Student: The target is a fibronectin type-III domain-containing protein from Candidatus Woesearchaeota: MRQLRLLPARVVAYPDMVALQLSWLDGLGKGYVSNYQVHAGHSPESMRPVVADWKHNRIRLPVGQFLDGHQYYFSIWSEHPDGDGITVSNTIAKRVHHSPETSLEKIQEKRNKLFGQNDLF

The starting antibody Fv is: VH: QVQLQQSGPGLVKPSGTLSLTCAVSGAPFSIFTSWSWVRQSPGRGLEWIGGIYYTGSASYSPSLKSRVTMSVDQPKNQFSLHLTSVTAADTAVYYCARDDGGLDYWGQGTLVTVSS VL: DIQLTQSPSSLSVSVGDRVTITCRASQAVYKHLAWYQQKPGKAPKLLLYAASTLQSGVPSRFSGSGSGTDFTLTISSLQPEDFATYYCQHGIFRKFFGGGTKVEIK

Folding the sequences together gives this model.
Amino acid sequence: MRQLRLLPARVVAYPDMVALQLSWLDGLGKGYVSNYQVHAGHSPESMRPVVADWKHNRIRLPVGQFLDGHQYYFSIWSEHPDGDGITVSNTIAKRVHHSPETSLEKIQEKRNKLFGQNDLF
Amino acid sequence: QVQLQQSGPGLVKPSGTLSLTCAVSGAPFSIFTSWSWVRQSPGRGLEWIGGIYYTGSASYSPSLKSRVTMSVDQPKNQFSLHLTSVTAADTAVYYCARDDGGLDYWGQGTLVTVSS
Amino acid sequence: DIQLTQSPSSLSVSVGDRVTITCRASQAVYKHLAWYQQKPGKAPKLLLYAASTLQSGVPSRFSGSGSGTDFTLTISSLQPEDFATYYCQHGIFRKFFGGGTKVEIK
Repeated sequence: MRQLRLLPARVVAYPDMVALQLSWLDGLGKGYVSNYQVHAGHSPESMRPVVADWKHNRIRLPVGQFLDGHQYYFSIWSEHPDGDGITVSNTIAKRVHHSPETSLEKIQEKRNKLFGQNDLF
Repeated sequence: QVQLQQSGPGLVKPSGTLSLTCAVSGAPFSIFTSWSWVRQSPGRGLEWIGGIYYTGSASYSPSLKSRVTMSVDQPKNQFSLHLTSVTAADTAVYYCARDDGGLDYWGQGTLVTVSS
Repeated sequence: DIQLTQSPSSLSVSVGDRVTITCRASQAVYKHLAWYQQKPGKAPKLLLYAASTLQSGVPSRFSGSGSGTDFTLTISSLQPEDFATYYCQHGIFRKFFGGGTKVEIK
């Protein structure tokens, strides 16, 4: 059974918003209903849930929710449906600028369209 | 400086809906805080009811999940609790609280009695 | 669901005593444990969070320790204002409170 793998975060310009995009791979098997929390904070030790009850493997967070140029830490937490435990992803660090990233952002945006279409928040 | 002010009726009829509102002053809502409701009765102690996040997402106590909803009104800086199909077992003092790593600011408490 | 068992349920102590209250979780928990003080007719007051981090404005005679399933609140030298009921709380996805420990004057 695989762990949760949180991918590098990106600041991406979409037609209607600039967002910090998070996406993750979930190696848990079929018959397991994932219930995610997104954890974030200014240090790995101070992270707390900022989104609960999330069902998708990706999310867009409006960049205005973060201080421009400040570094943030993120992890994804998943509760096992039986209440037997919690799976926690790796922690990533991201310095969040409100300006969208370069042409790499456009390549990443194309990849994101291939993996999901409704990642509100 | 942060203050949580509760409002709502203190008497609810059985099978009715308990509705409470918590008005927050001294701090804006942010992605890094969440807002909880907790209740306390002499026979059951403290019980967390649920918590709501800036985004409107919420988590609820498993024992109350089928009967509880919470909402946030960001323009009014308020969040609310609705508990349906109440019985005498729901008689308690209800508190709202801010969760900023722990429940660091609490409302004044509202005694809600479920009685005919 | 996680059950939190506090012990003792009450204790009778004198000013100046060292007080130790324990909270045991039915499952191993991360450091998401908080301690609260409550006096009659008042809302609970946060003392510690993240197992051992002291809330701003809380006297240094309060300390917390533990990990896994066993957590401890210690009052190094009890003061008259410390007679109260103390609660632990754990929660990541959902929150749970312990049953409380009443600290009374001897």

Where do they meet?

Tutor: Mostly on the target's strands. The heavy chain (HC) covers the Arg48 to Ala52 stretch and reaches Gln65; the light chain (LC) covers Gln37, Trp77 and Glu79. Numbering is sequential along each chain, and residues without HC or LC belong to the target. Nothing here is measured: structures and outcomes alike are computed.

Student: If LC Tyr30Ser + LC Arg94Lys were made, would binding suffer?

Tutor: Yes, severely, the prediction says. LC Tyr30 lies against Trp77, and LC Arg94 forms a salt bridge with Glu79. Lysine keeps the charge, but the variant cannot be placed reliably, leaving the cause unclear.

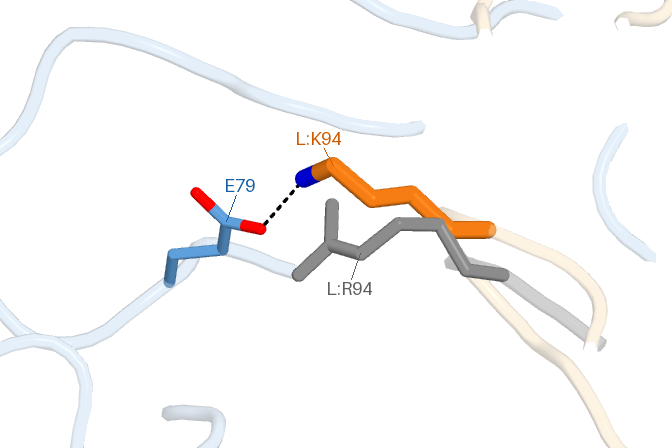
LC Arg94Lys near Glu79, with the old side chain gray, the new one orange and target residues blue. The close-ups each come from a single predicted structure, whose polar contacts are dashed; only those that persist from model to model count as bonds in the text.

Student: Does HC Gly101Gln + LC Phe93Tyr lose affinity?

Tutor: Yes, a large loss is predicted. HC Gly101 only grazes Arg48, whereas LC Phe93 nestles among Gln37, Trp77, Ser78, Glu79 and Ile86. An added hydroxyl may fit poorly there, but no dependable structure emerges.

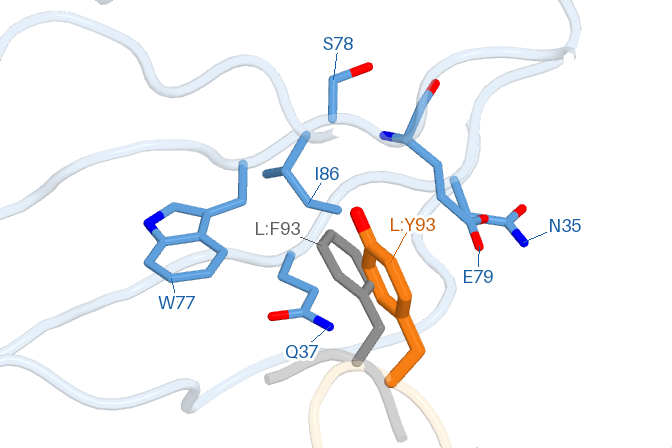
LC Phe93Tyr with Gln37, Trp77, Glu79 and Ile86.

Student: Would HC Gly101Tyr + LC His32Arg beat the current lead?

Tutor: Most likely yes, so both mutations carry forward. In CDR-H3, HC Tyr101 supplies a side chain where glycine has none, resting against Ser46 and Arg48 and hydrogen-bonding to Arg48 and the Ser46 backbone. LC Arg32 trades histidine's Trp77 contact for faint ones around His39. The tyrosine looks the likelier contributor, though neither is tried alone.

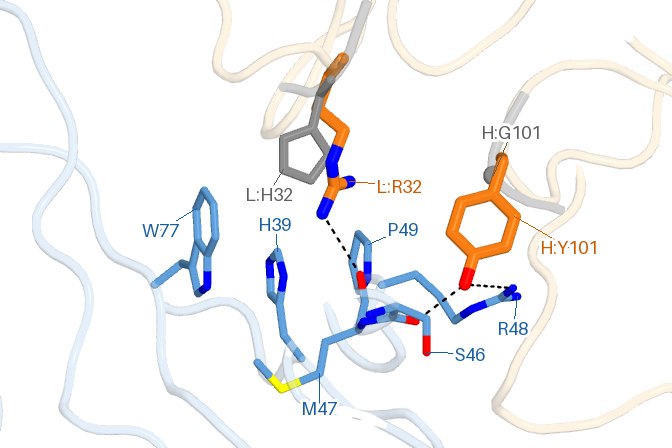
HC Gly101Tyr + LC His32Arg with His39, Ser46, Arg48 and Trp77.

Student: How would you describe the impact of HC Tyr101Phe + LC Phe93Tyr?

Tutor: Strongly negative, most likely. Without the hydroxyl, HC Phe101 keeps its packing but loses its hydrogen bonds. LC Tyr93 leaves Trp77 and Ile86 for Ala52, and LC Ile92 loses its backbone bond to Gln37. Either side could be responsible.

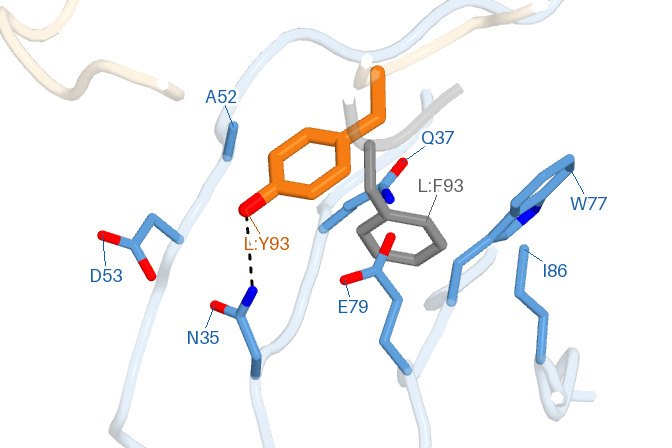
LC Phe93Tyr with Gln37, Ala52, Trp77 and Glu79.

Student: Is HC Phe32Ile + HC Asp100Ala an improvement?

Tutor: No, it is a predicted step backward. HC Phe32, in CDR-H1, fills a largely hydrophobic patch at Ala40, Val50, Phe66 and Tyr72; the smaller isoleucine touches His42 instead. Alanine also gives up HC Asp100's salt bridge with Arg48.

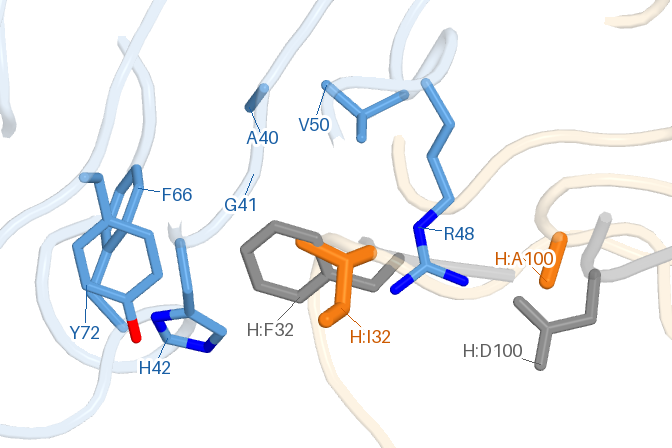
HC Phe32Ile + HC Asp100Ala with Arg48, Val50, Phe66 and Tyr72.

Student: Should LC Phe93His + LC Arg94Glu be considered a downgrade?

Tutor: Yes, a major one in the model, with no trustworthy placement. Histidine is more polar than the ring it replaces against Trp77, and glutamate could turn the attraction to Glu79 into repulsion.

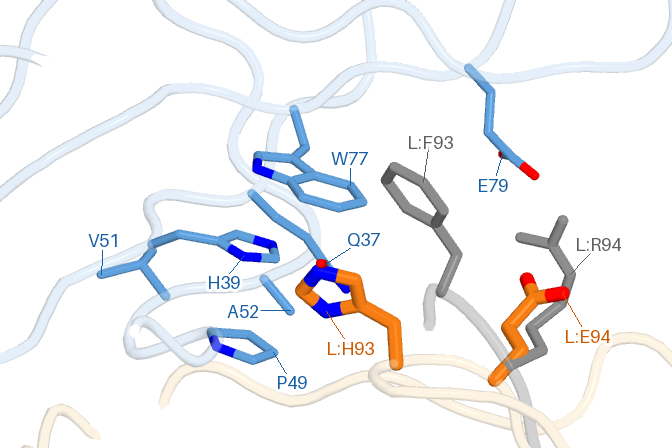
LC Phe93His + LC Arg94Glu laid onto the earlier design's pose, near Gln37, Trp77 and Glu79.

Student: Would binding suffer with HC Thr55Asn + LC Lys95Tyr?

Tutor: No, it is predicted to improve, and this becomes the current lead. HC position 55 just brushes Val51 before and after, and LC position 95 makes no lasting contact. Arg48 changes partners, gaining hydrogen bonds to HC Ser34 and the HC Asp99 backbone while losing its HC Asp100 salt bridge and HC Tyr101 hydrogen bond. The benefit may be indirect.

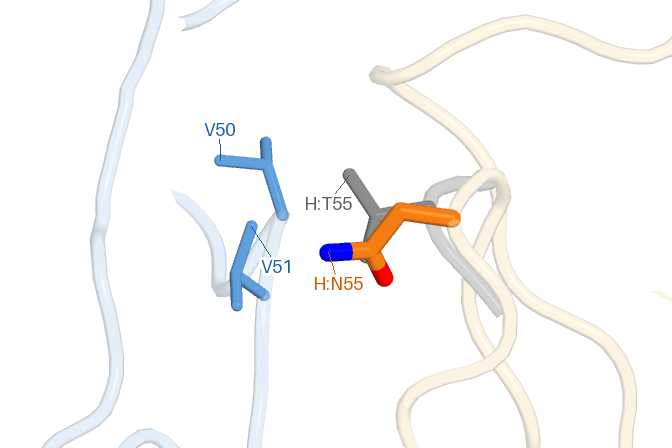
HC Thr55Asn beside Val50 and Val51.

Student: Does HC Tyr53Phe + LC Ile92Phe lose affinity?

Tutor: Yes, according to the prediction. HC Phe53 still covers Pro49 through Ala52. LC Phe92 keeps the Gln37 backbone bond and Trp77 contact, and adds Ile86. These contacts don't explain the loss.

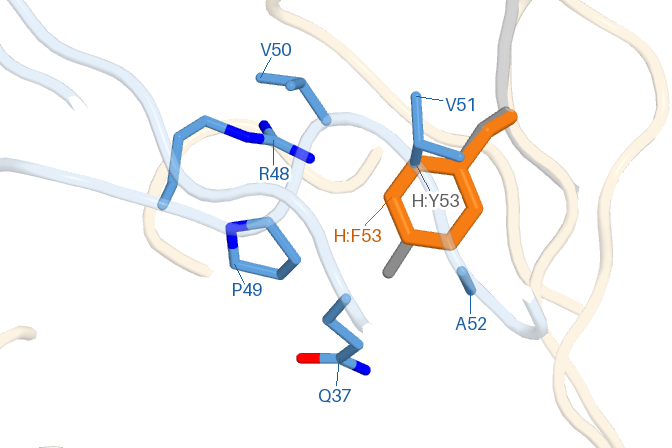
HC Tyr53Phe along Pro49, Val50, Val51 and Ala52.

Student: Would HC Thr33Val + LC Ile92Phe beat the current lead?

Tutor: Probably not; it should fall short. HC position 33 stays at the fringe of Arg48, LC Phe92 again adds Ile86, and HC Tyr54 shifts its packing from Gln65 to Pro62. Two setbacks sharing LC Phe92 suggest the ring is too bulky, without proving it.

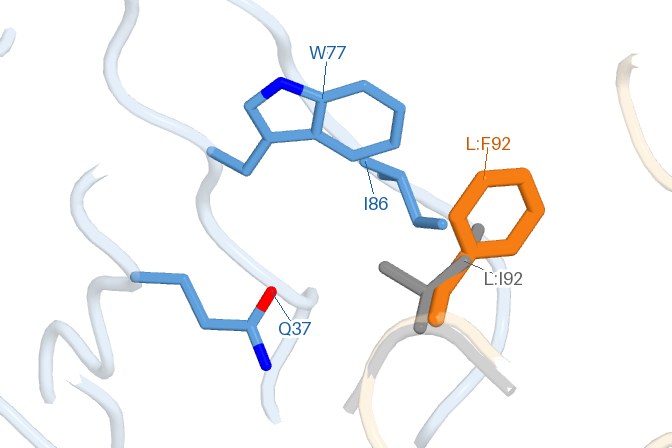
LC Ile92Phe with Gln37, Trp77 and Ile86.

Student: What is the impact of HC Tyr53Phe + LC Tyr30Gly?

Tutor: Negligible, most likely, so the current lead stays. HC Phe53 preserves tyrosine's contacts, and LC Tyr30 has only a glancing touch on Ile86 to lose. The HC Tyr53 hydroxyl seems dispensable, adding to the suspicion about LC Phe92.

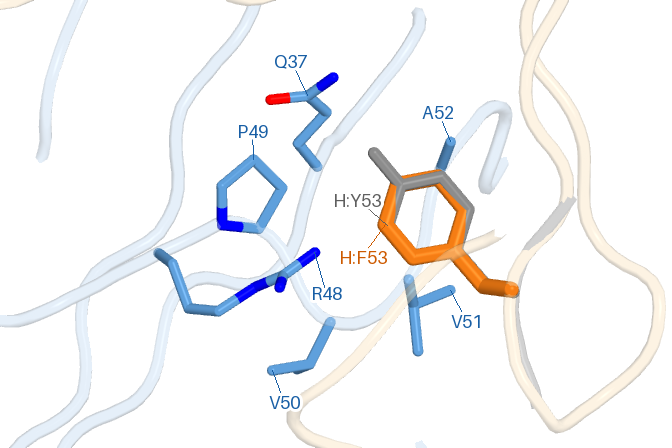
HC Tyr53Phe with Pro49, Val50, Val51 and Ala52.

Student: Is HC Phe32Tyr + LC Phe93Glu an improvement?

Tutor: No, the model has it far behind, with no credible binding arrangement. HC Tyr32 would bring a hydroxyl to the Val50 and Phe66 patch, while LC Glu93 would replace a ring against Trp77 with a negative charge near Glu79.

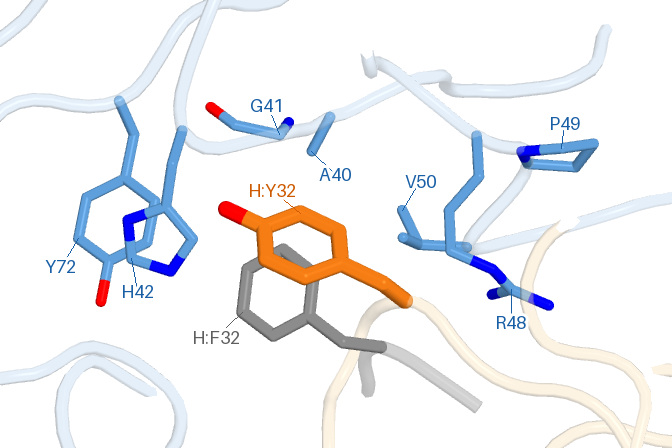
HC Phe32Tyr laid onto the earlier design's pose, near Ala40, Val50 and Tyr72.

Student: Does HC Phe32Glu + HC Tyr54Glu count as a downgrade?

Tutor: Yes, a steep one is predicted, and the complex's geometry is uncertain. Burying a charge in HC Phe32's hydrophobic patch would be costly, and the HC Tyr54 side chain that lies against and hydrogen-bonds to Gln65 is gone too.

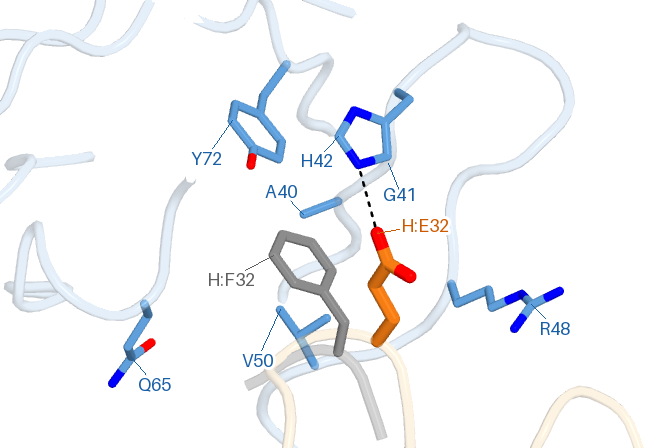
HC Phe32Glu with Ala40, Val50, Gln65 and Tyr72.

Student: If HC Asp99Tyr + LC Arg32Val were made, would binding suffer?

Tutor: Yes, it is expected to. In the current lead, LC Arg32 hydrogen-bonds to His39 and leans on Trp77; the short valine holds neither. Arg48 loses its bonds to the HC Asp99 backbone and HC Ser34, though the HC Asp100 salt bridge returns.

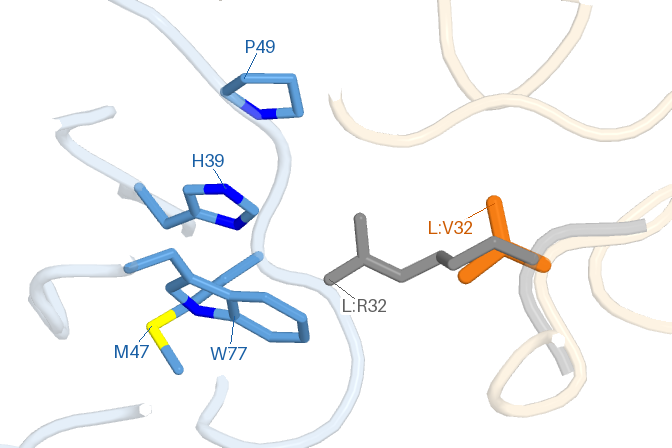
LC Arg32Val with His39 and Trp77.

Student: Does HC Tyr54Asn + LC Ile92Val lose affinity?

Tutor: Yes, a loss is predicted. HC Asn54 lets go of Gln65, as does the HC Ile31 backbone, and HC Phe32 loses Phe66 and its Arg48 backbone bond. LC Valine 92 keeps isoleucine's contacts and adds Ile86, so the HC mutation seems the likelier cause.

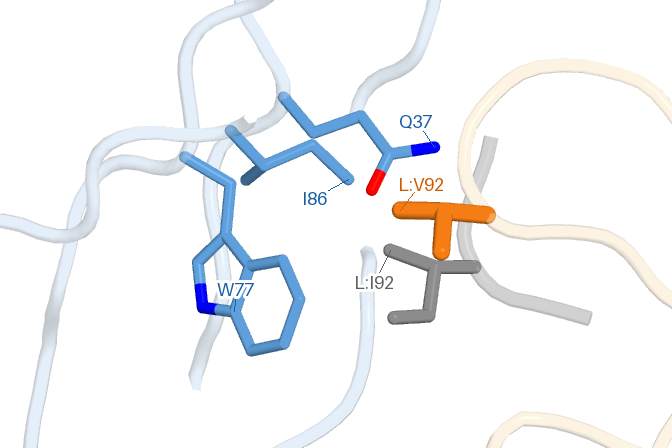
LC Ile92Val with Gln37, Trp77 and Ile86.

Student: Would HC Thr33Val + HC Ser34Glu beat the current lead?

Tutor: Probably not; it should fall far short. HC position 33 remains marginal. Glutamate might seem a natural partner for Arg48, yet it loses serine's hydrogen bond and finds no stable contact, perhaps for lack of room.

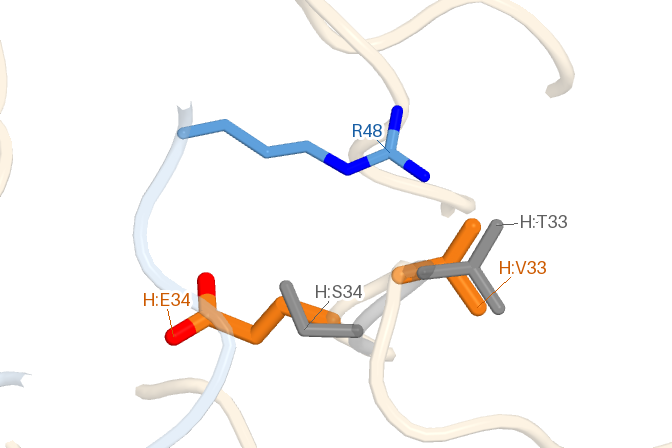
HC Thr33Val + HC Ser34Glu beside Arg48.

Student: How would you describe the impact of HC Tyr54Trp + LC Phe93Tyr?

Tutor: Most likely negligible, so neither is kept. HC Trp54 exchanges Gln65 for Val51, Pro62 and a hydrogen bond to the Val50 backbone. LC Tyr93 again leaves Trp77 and displaces the LC Ile92 bond to Gln37, but now hydrogen-bonds to Glu79. Tyrosine can apparently be tolerated here, perhaps because new contacts offset the losses.

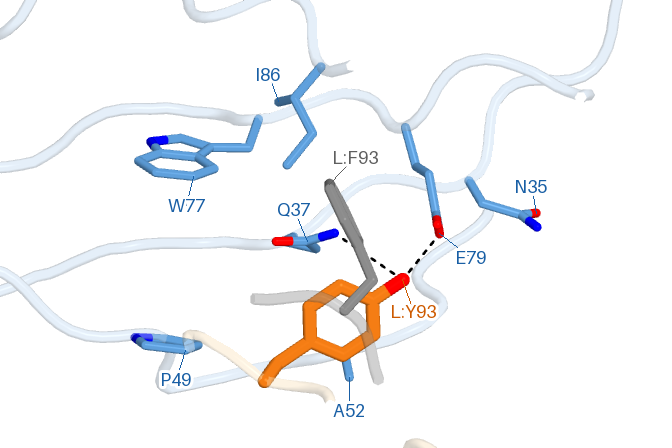
LC Phe93Tyr with Gln37, Ala52, Trp77 and Glu79.

Student: Which design comes out best?

Tutor: The one from round seven, carrying HC Thr55Asn + HC Gly101Tyr + LC His32Arg + LC Lys95Tyr. It is predicted to bind far better than the start, with moderate confidence in the interface: VH: QVQLQQSGPGLVKPSGTLSLTCAVSGAPFSIFTSWSWVRQSPGRGLEWIGGIYYNGSASYSPSLKSRVTMSVDQPKNQFSLHLTSVTAADTAVYYCARDDYGLDYWGQGTLVTVSS VL: DIQLTQSPSSLSVSVGDRVTITCRASQAVYKRLAWYQQKPGKAPKLLLYAASTLQSGVPSRFSGSGSGTDFTLTISSLQPEDFATYYCQHGIFRYFFGGGTKVEIK

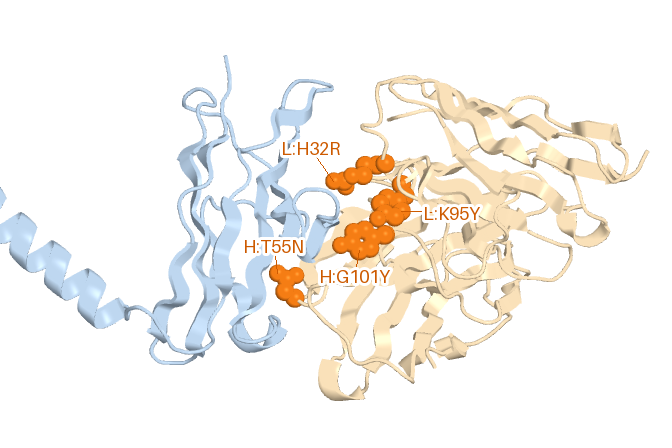
The final complex, with the target pale blue, the binder pale orange and side chains that differ from the start as orange spheres.

Student: So what does this target want from a binder?

Tutor: With the caution that every mutation comes paired, the predictions favor phenylalanine at HC 32 for the Val50 and Phe66 patch, and at LC 93 against Trp77. They favor aromatic rings at HC 53 and HC 54, along the Pro49 to Ala52 stretch and toward Gln65. Around Arg48 they prefer a small hydrogen-bonding serine at HC 34, aspartate at HC 99, and tyrosine at HC 101 to reach the Ser46 backbone. Arginine suits LC 32 beside His39 and LC 94 opposite Glu79, while isoleucine suits LC 92.

They argue against glutamate at HC 32, HC 34, LC 93 or LC 94, against extra bulk at LC 92, and against shrinking HC 32, HC 54 or LC 32.